# Variants of a minibinder against the succinyl-CoA ligase β subunit

The target, from the β subunit of an alphaproteobacterial ADP-forming succinyl-CoA ligase: MQASNPVTSSLKEDFDLLCSAVRQAGDLCMRYFGQSPQHWEKEKNQPVSEADIAVNDLLHQQLQTPRPDYGWLSEETPDARHRLSCARVWVVDPIDGTKAFIQGKPEFTISVALVENRRPIGAVVHNPAKQEFYSAMLGMGAKCNDKPVRITARQTLENSRICGYEKMFAYEGWAHLWPQLTVENRNSVAYRLALVAGGQFDATLIMNAKNDWDIAAGDLLVHEAGGVVCGLDFKKLTYNNKATRHSGLMAGSDILMSEFATRIEHIKHKL

The starting binder, 70 residues long: MTMEEFERLIRELEEESEEAVARVKDPEYRLDASFKLFLAHVNANDYTPGQFEAHAEEWRRLIEEVRRNA

A model of the two together, with the target as the first chain:
Amino acid sequence: MQASNPVTSSLKEDFDLLCSAVRQAGDLCMRYFGQSPQHWEKEKNQPVSEADIAVNDLLHQQLQTPRPDYGWLSEETPDARHRLSCARVWVVDPIDGTKAFIQGKPEFTISVALVENRRPIGAVVHNPAKQEFYSAMLGMGAKCNDKPVRITARQTLENSRICGYEKMFAYEGWAHLWPQLTVENRNSVAYRLALVAGGQFDATLIMNAKNDWDIAAGDLLVHEAGGVVCGLDFKKLTYNNKATRHSGLMAGSDILMSEFATRIEHIKHKL
Amino acid sequence: MTMEEFERLIRELEEESEEAVARVKDPEYRLDASFKLFLAHVNANDYTPGQFEAHAEEWRRLIEEVRRNA
């Protein structure tokens, strides 16, 4: 019979495939990451381009080839409209945080989400340099290295640990001043979201444009860890749309997101 | 460009941004211009030196727009 088939692989089977692929990608990534920072600078990003391509090709071979009916959306693959008609789509950033990667800082991640009905249903964010493997399957909670993780229980913004740029909160144009915060940056958006899900930070605020592949996996991690990810309009994000860019996002507990909302409300329409 | 040249250019564009905003008299436009130039600076953190040229051109265009409307 030549009729199109429904998705025949279970979420668990796809999740196991996802985890296996990303572990292999992490090992491959570490072969490139061992290069000295001077080597990278002299070659004008040549080694990082090779790493991105190699990891993208490995992930495609491991994820797409066994699932030929799934869509593919990757930072390192020219986009095509076919994914818009697929029931499930792999959303991939082979190396998120390339600046950290070039600088030899262990803050870069591999980010892969499985998206169905515009929302992530399986996710991995892997920092191979720090041996951190964040994963989530819809309805099953978030994990790091196979141990459950949750967002922090913090109820007030004062003295919160925020993953982001300190200058963002020192900007003098805010209508409502931010309280005292501890602010630390990580170069990878996916890693920022994973660290919020893991309870290492209370929240993150990102006020510049990011793509599906930066966000989708981390969104599921935060959700399954008991948190919220939303756009700067305070709405849930959706993925695998025709346009893949988002003007910004924030993540953390419902309570902290309400606190963020009161401070950014006056400028959200200007974004 | 080299990493040193990249960092110097970011500092120069930030300084030019601050100078342009300081000349704006209308408070509402000053806030809007300040925020847009601030985001241009934040976006620079996403680029490697090899990727930065197009962003720097857009950042300069924004600075000049602010100067014209001061």

The site centres on a largely hydrophobic surface formed by target Y165, M168, Y171, M207, I267 and L271, bordered by polar side chains such as K167, N208 and K210. The binder lays its second helix along it, from L31 to D46, while E14 reaches over from the first helix to pair with target K167. All structures and effects on binding described here are computed predictions, not measurements.

## Round 1: F38I

Binder F38, midway along helix 2, rests on target K167 and M168. With isoleucine there, predicted affinity increases greatly, and the variant becomes the current lead.

I38 touches target M168 and Y171. Helix 1 also engages more fully: binder E18 forms a salt bridge with target K167, and binder M3 and E7 reach target Q103. The smaller hydrophobe probably lets the whole binder settle more closely than the ring allows.

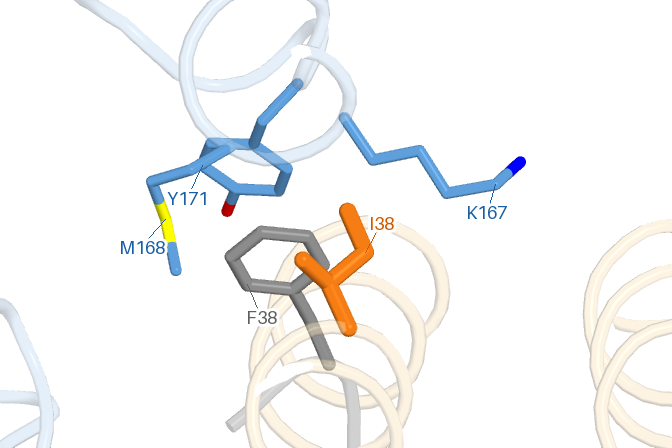
F38I beside target K167, M168 and Y171, with the old side chain in gray, the new one in orange and target residues in blue. Throughout, dashed lines are the polar contacts of just the one model drawn; only those that persist from model to model count as bonds in the text.

## Round 2: H41Y

Binder H41, a turn further along, has no consistent partner on the target. Tyrosine is predicted to be beneficial and joins I38 in the current lead.

Y41 lies against target Y165 and K167, suggesting that the larger ring spans a gap histidine leaves open. Nearby, binder D46 gains a hydrogen bond to target Y165 and a salt bridge to target R192.

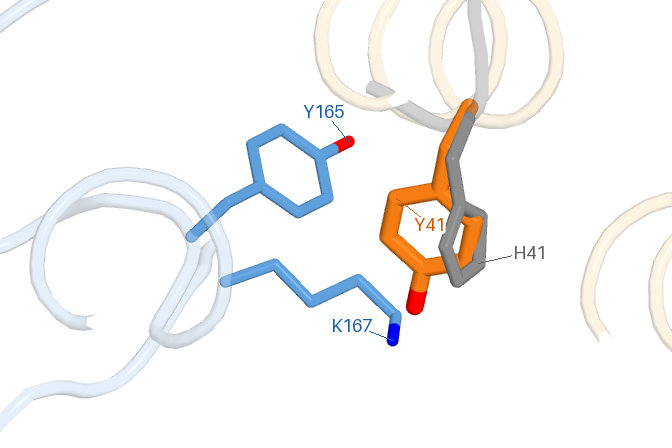
H41Y with target Y165 and K167.

## Round 3: D32E

Near the start of helix 2, binder D32 forms a salt bridge with target K270. Lengthening it by one methylene leaves predicted binding essentially unchanged, so D32 stays.

E32 loses the bridge and only grazes target Y171 and H269, while other contacts come and go. Either that ion pair is worth little, as is common for exposed ones, or the rearrangement compensates.

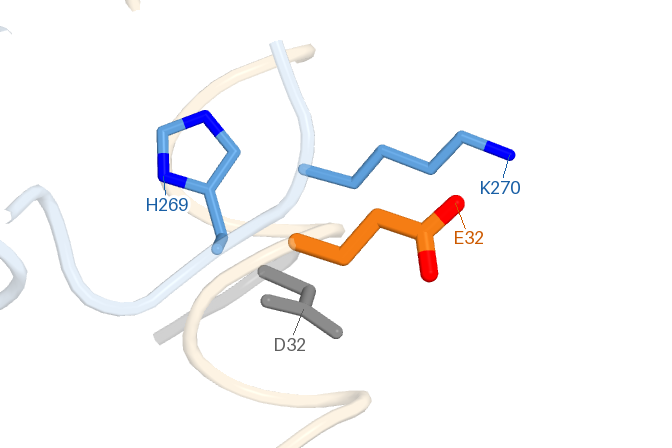
D32E with target H269 and K270.

## Round 4: L39Y

Binder L39 nestles against two target methionines, M168 and M207. The tyrosine variant is predicted to bind more weakly and is set aside.

Y39 contacts target N208 and L271 instead, and binder Y41 loses its contact with target Y165. The long, rigid side chain seems unable to fit where leucine does, and disturbs its neighbours in turning elsewhere.

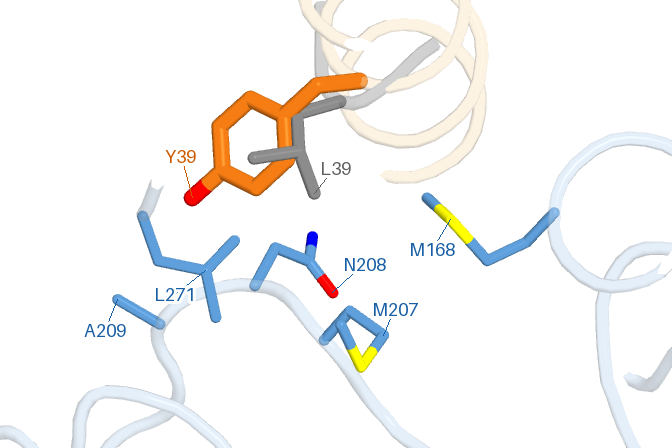
L39Y among target M168, M207, N208 and L271.

## Round 5: V42S

Binder V42 sits against target Y165 and N208. Serine reduces predicted binding, and the current lead keeps valine.

S42 still touches target Y165 but no longer N208, and the hydrogen bond from binder D46 to target Y165 disappears. A small polar group likely underfills the space that valine's methyls occupy.

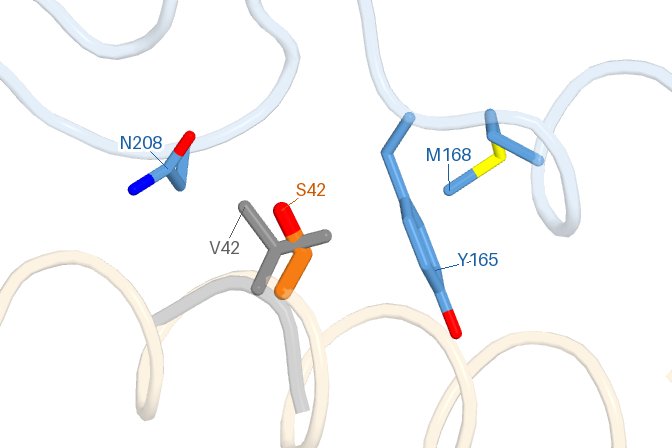
V42S with target Y165, M168 and N208.

## Round 6: F35I

The ring of binder F35 touches target M168, Y171, M207, I267, K270 and L271. Exchanging it for isoleucine is predicted to be deleterious, so F35 remains.

I35 retains only target M168 and Y171. The same substitution that is favoured at position 38 thus carries a cost here, presumably because it takes the ring's reach to meet M207 and the target's C-terminal residues.

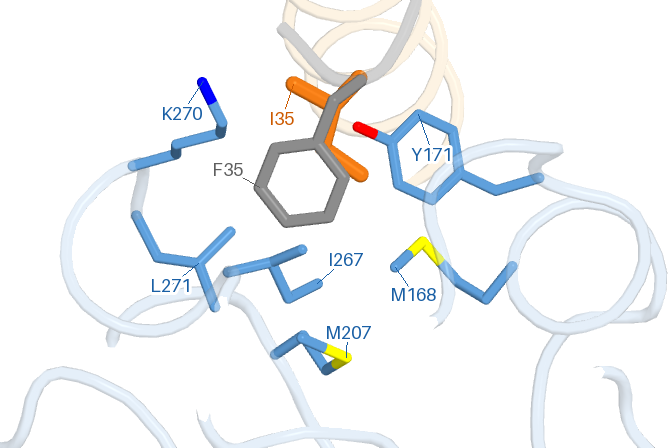
F35I amid target M168, Y171, M207, I267, K270 and L271.

## Round 7: M1L

Binder M1, at the N-terminus, makes no lasting contact with the target. Leucine is predicted to be neutral and is not carried forward.

L1 merely brushes target E41, consistent with a chain end that contributes little to the interface.

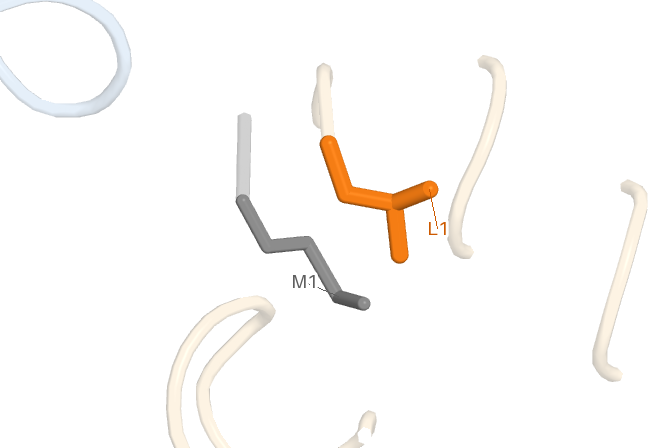
M1L, with no target residue near enough to draw.

## Round 8: L31N

Binder L31 makes a backbone hydrogen bond to target Y171 and lies along the target loop of Y171, E172 and G173. With asparagine, predicted affinity decreases sharply, and the current lead stands.

The variant cannot be placed reliably on the target, so there are no new contacts to interpret. One plausible reading is that leucine anchors this end of the helix and shelters the hydrogen bond, which a polar side chain of similar size would do poorly.

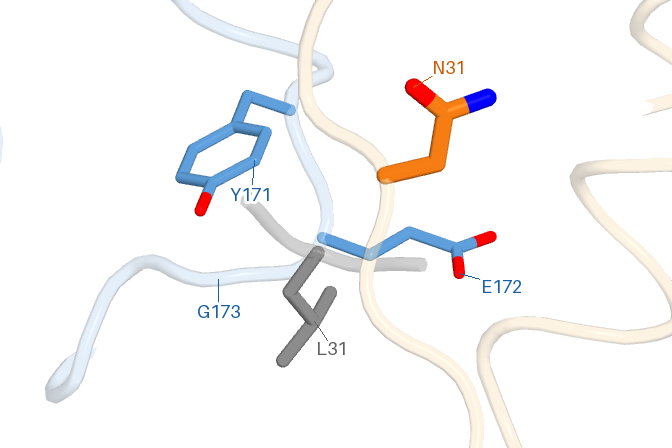
L31N, laid onto the earlier design's pose, with target Y171, E172 and G173.

## Round 9: V42K

This change puts lysine in place of binder V42, the neighbour of target Y165 and N208. Predicted binding is greatly reduced, and valine is retained.

K42 keeps contact with target Y165 but brings a positive charge close to target R192. Serine and lysine both give up valine's compact nonpolar fit, and the added repulsion may explain why lysine costs more.

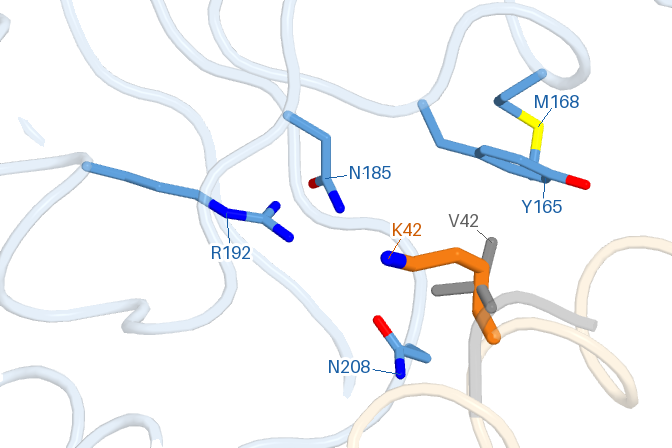
V42K with target Y165, M168, N185, R192 and N208.

## Round 10: I38D

In the current lead, binder I38 contacts target K167, M168 and Y171. Aspartate is predicted to be deleterious, so I38 stays.

D38 touches only target K167, without forming a salt bridge, and binder L39, Y41 and V42 each lose some packing. Taken with round 1, this suggests that being smaller than phenylalanine is not enough: the side chain also has to be hydrophobic.

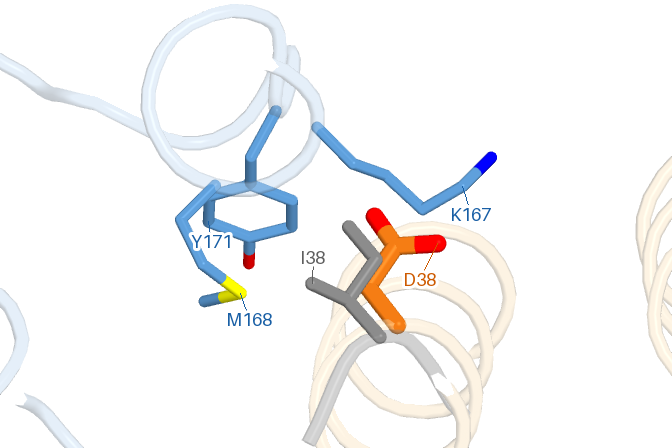
I38D with target K167, M168 and Y171.

## Round 11: Y47A

Binder Y47, in the loop after helix 2, only skims target K99. Cut back to alanine, the design is predicted to bind more tightly and becomes the current lead.

A47 has no stable target contact, so its own interactions do not explain the gain. Binder N45 acquires a backbone hydrogen bond to target K99, and binder D46 now leans on target Y165. Removing the ring may let this corner approach more closely, although that hydrogen bond also appears in variants with no predicted benefit.

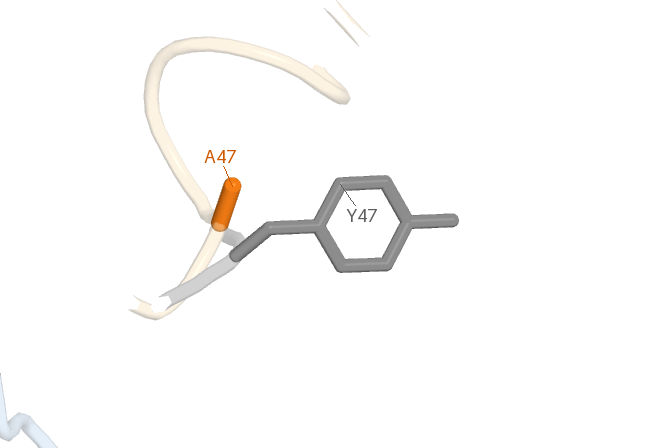
Y47A, with no target residue close enough to show.

## Round 12: F52M

Binder F52, in helix 3, makes glancing contact with target W40. Predicted binding is about unchanged with methionine, and the current lead keeps F52.

M52 finds no regular partner. Target K99 trades packing with binder F6 for a salt bridge with binder E7, apparently to little net effect.

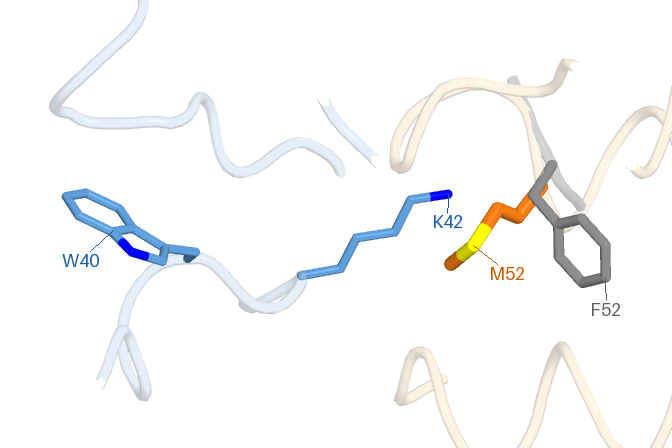
F52M with target W40 and K42.

## Round 13: N43S

Binder N43 hydrogen-bonds to target N208. Shortening it to serine is predicted to be neutral, and the change is not kept.

S43 scarcely reaches target N208. The lost bond appears dispensable, perhaps because binder D46 also engages that residue.

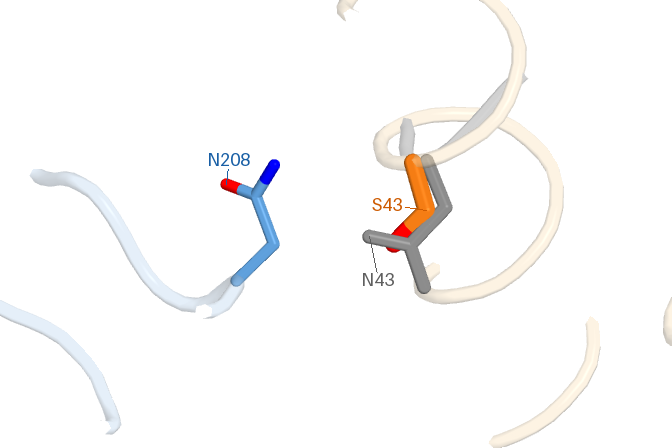
N43S with target N208.

## Round 14: L39I

Binder L39 now contacts target M168, M207 and L271. Its isomer leaves predicted binding much the same, so leucine stays.

I39 holds both target methionines, though not L271, and binder M1 and M3 pick up contacts with target W40 and Q38, respectively. The contrast with tyrosine suggests that what matters here is an aliphatic group fitted against the methionines.

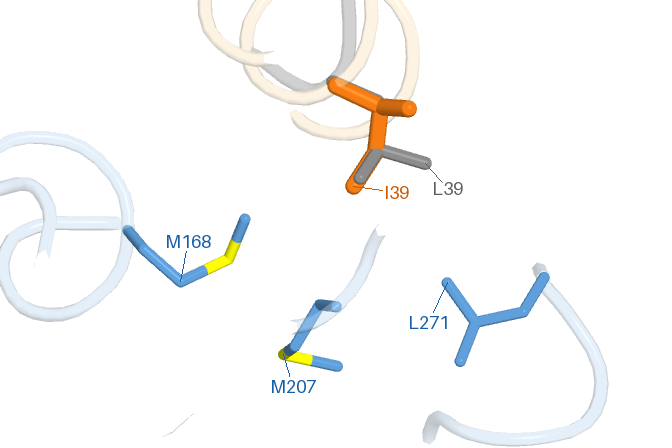
L39I with target M168, M207 and L271.

## The best design: F38I/H41Y/Y47A

The top-ranked design, predicted to bind far more tightly than the start, is: MTMEEFERLIRELEEESEEAVARVKDPEYRLDASFKLILAYVNANDATPGQFEAHAEEWRRLIEEVRRNA

Its interface is modelled with confidence. Helix 2 covers the hydrophobic centre, helix 1 contacts target K99, I102, Q103 and K167, and helix 3 adds P49 against target W40, T98 and I102, along with a salt bridge from E53 to target K42.

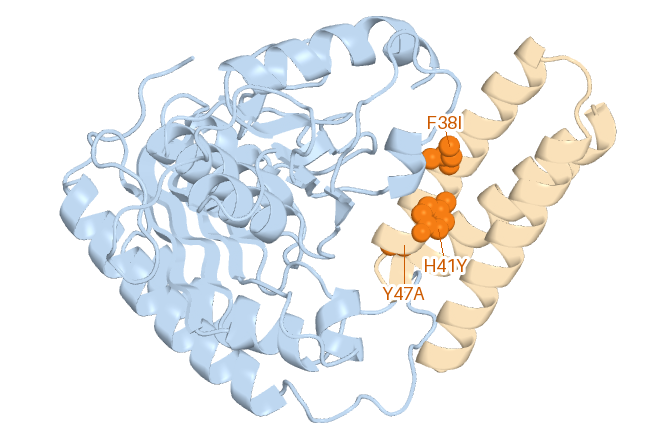
The whole final complex, with the target in pale blue, the binder in pale orange and the side chains of F38I/H41Y/Y47A as orange spheres.

## What this target wants from a binder

The predictions favour a helix whose hydrophobic face is sized position by position. On the binder, that means leucine at 31 against the target's Y171 loop, phenylalanine at 35 reaching target I267 and L271, and isoleucine at 38 over target M168 and Y171. Leucine or isoleucine at 39 suits the target methionines, while tyrosine at 41 and valine at 42 flank target Y165.

Around this core, binder acids meet the target's basic rim: E14 and E18 pair with target K167, and D46 with target R192 and K210, though none of these acids is tested by substitution. Binder positions 1, 32, 43 and 52 tolerate the changes tried, and alanine is preferred to tyrosine at 47.

The predictions argue against polar or charged side chains at binder 31, 38 and 42, including a positive charge beside target R192. They also disfavour the aromatic rings tried at 38 and 39, and giving up the ring at 35.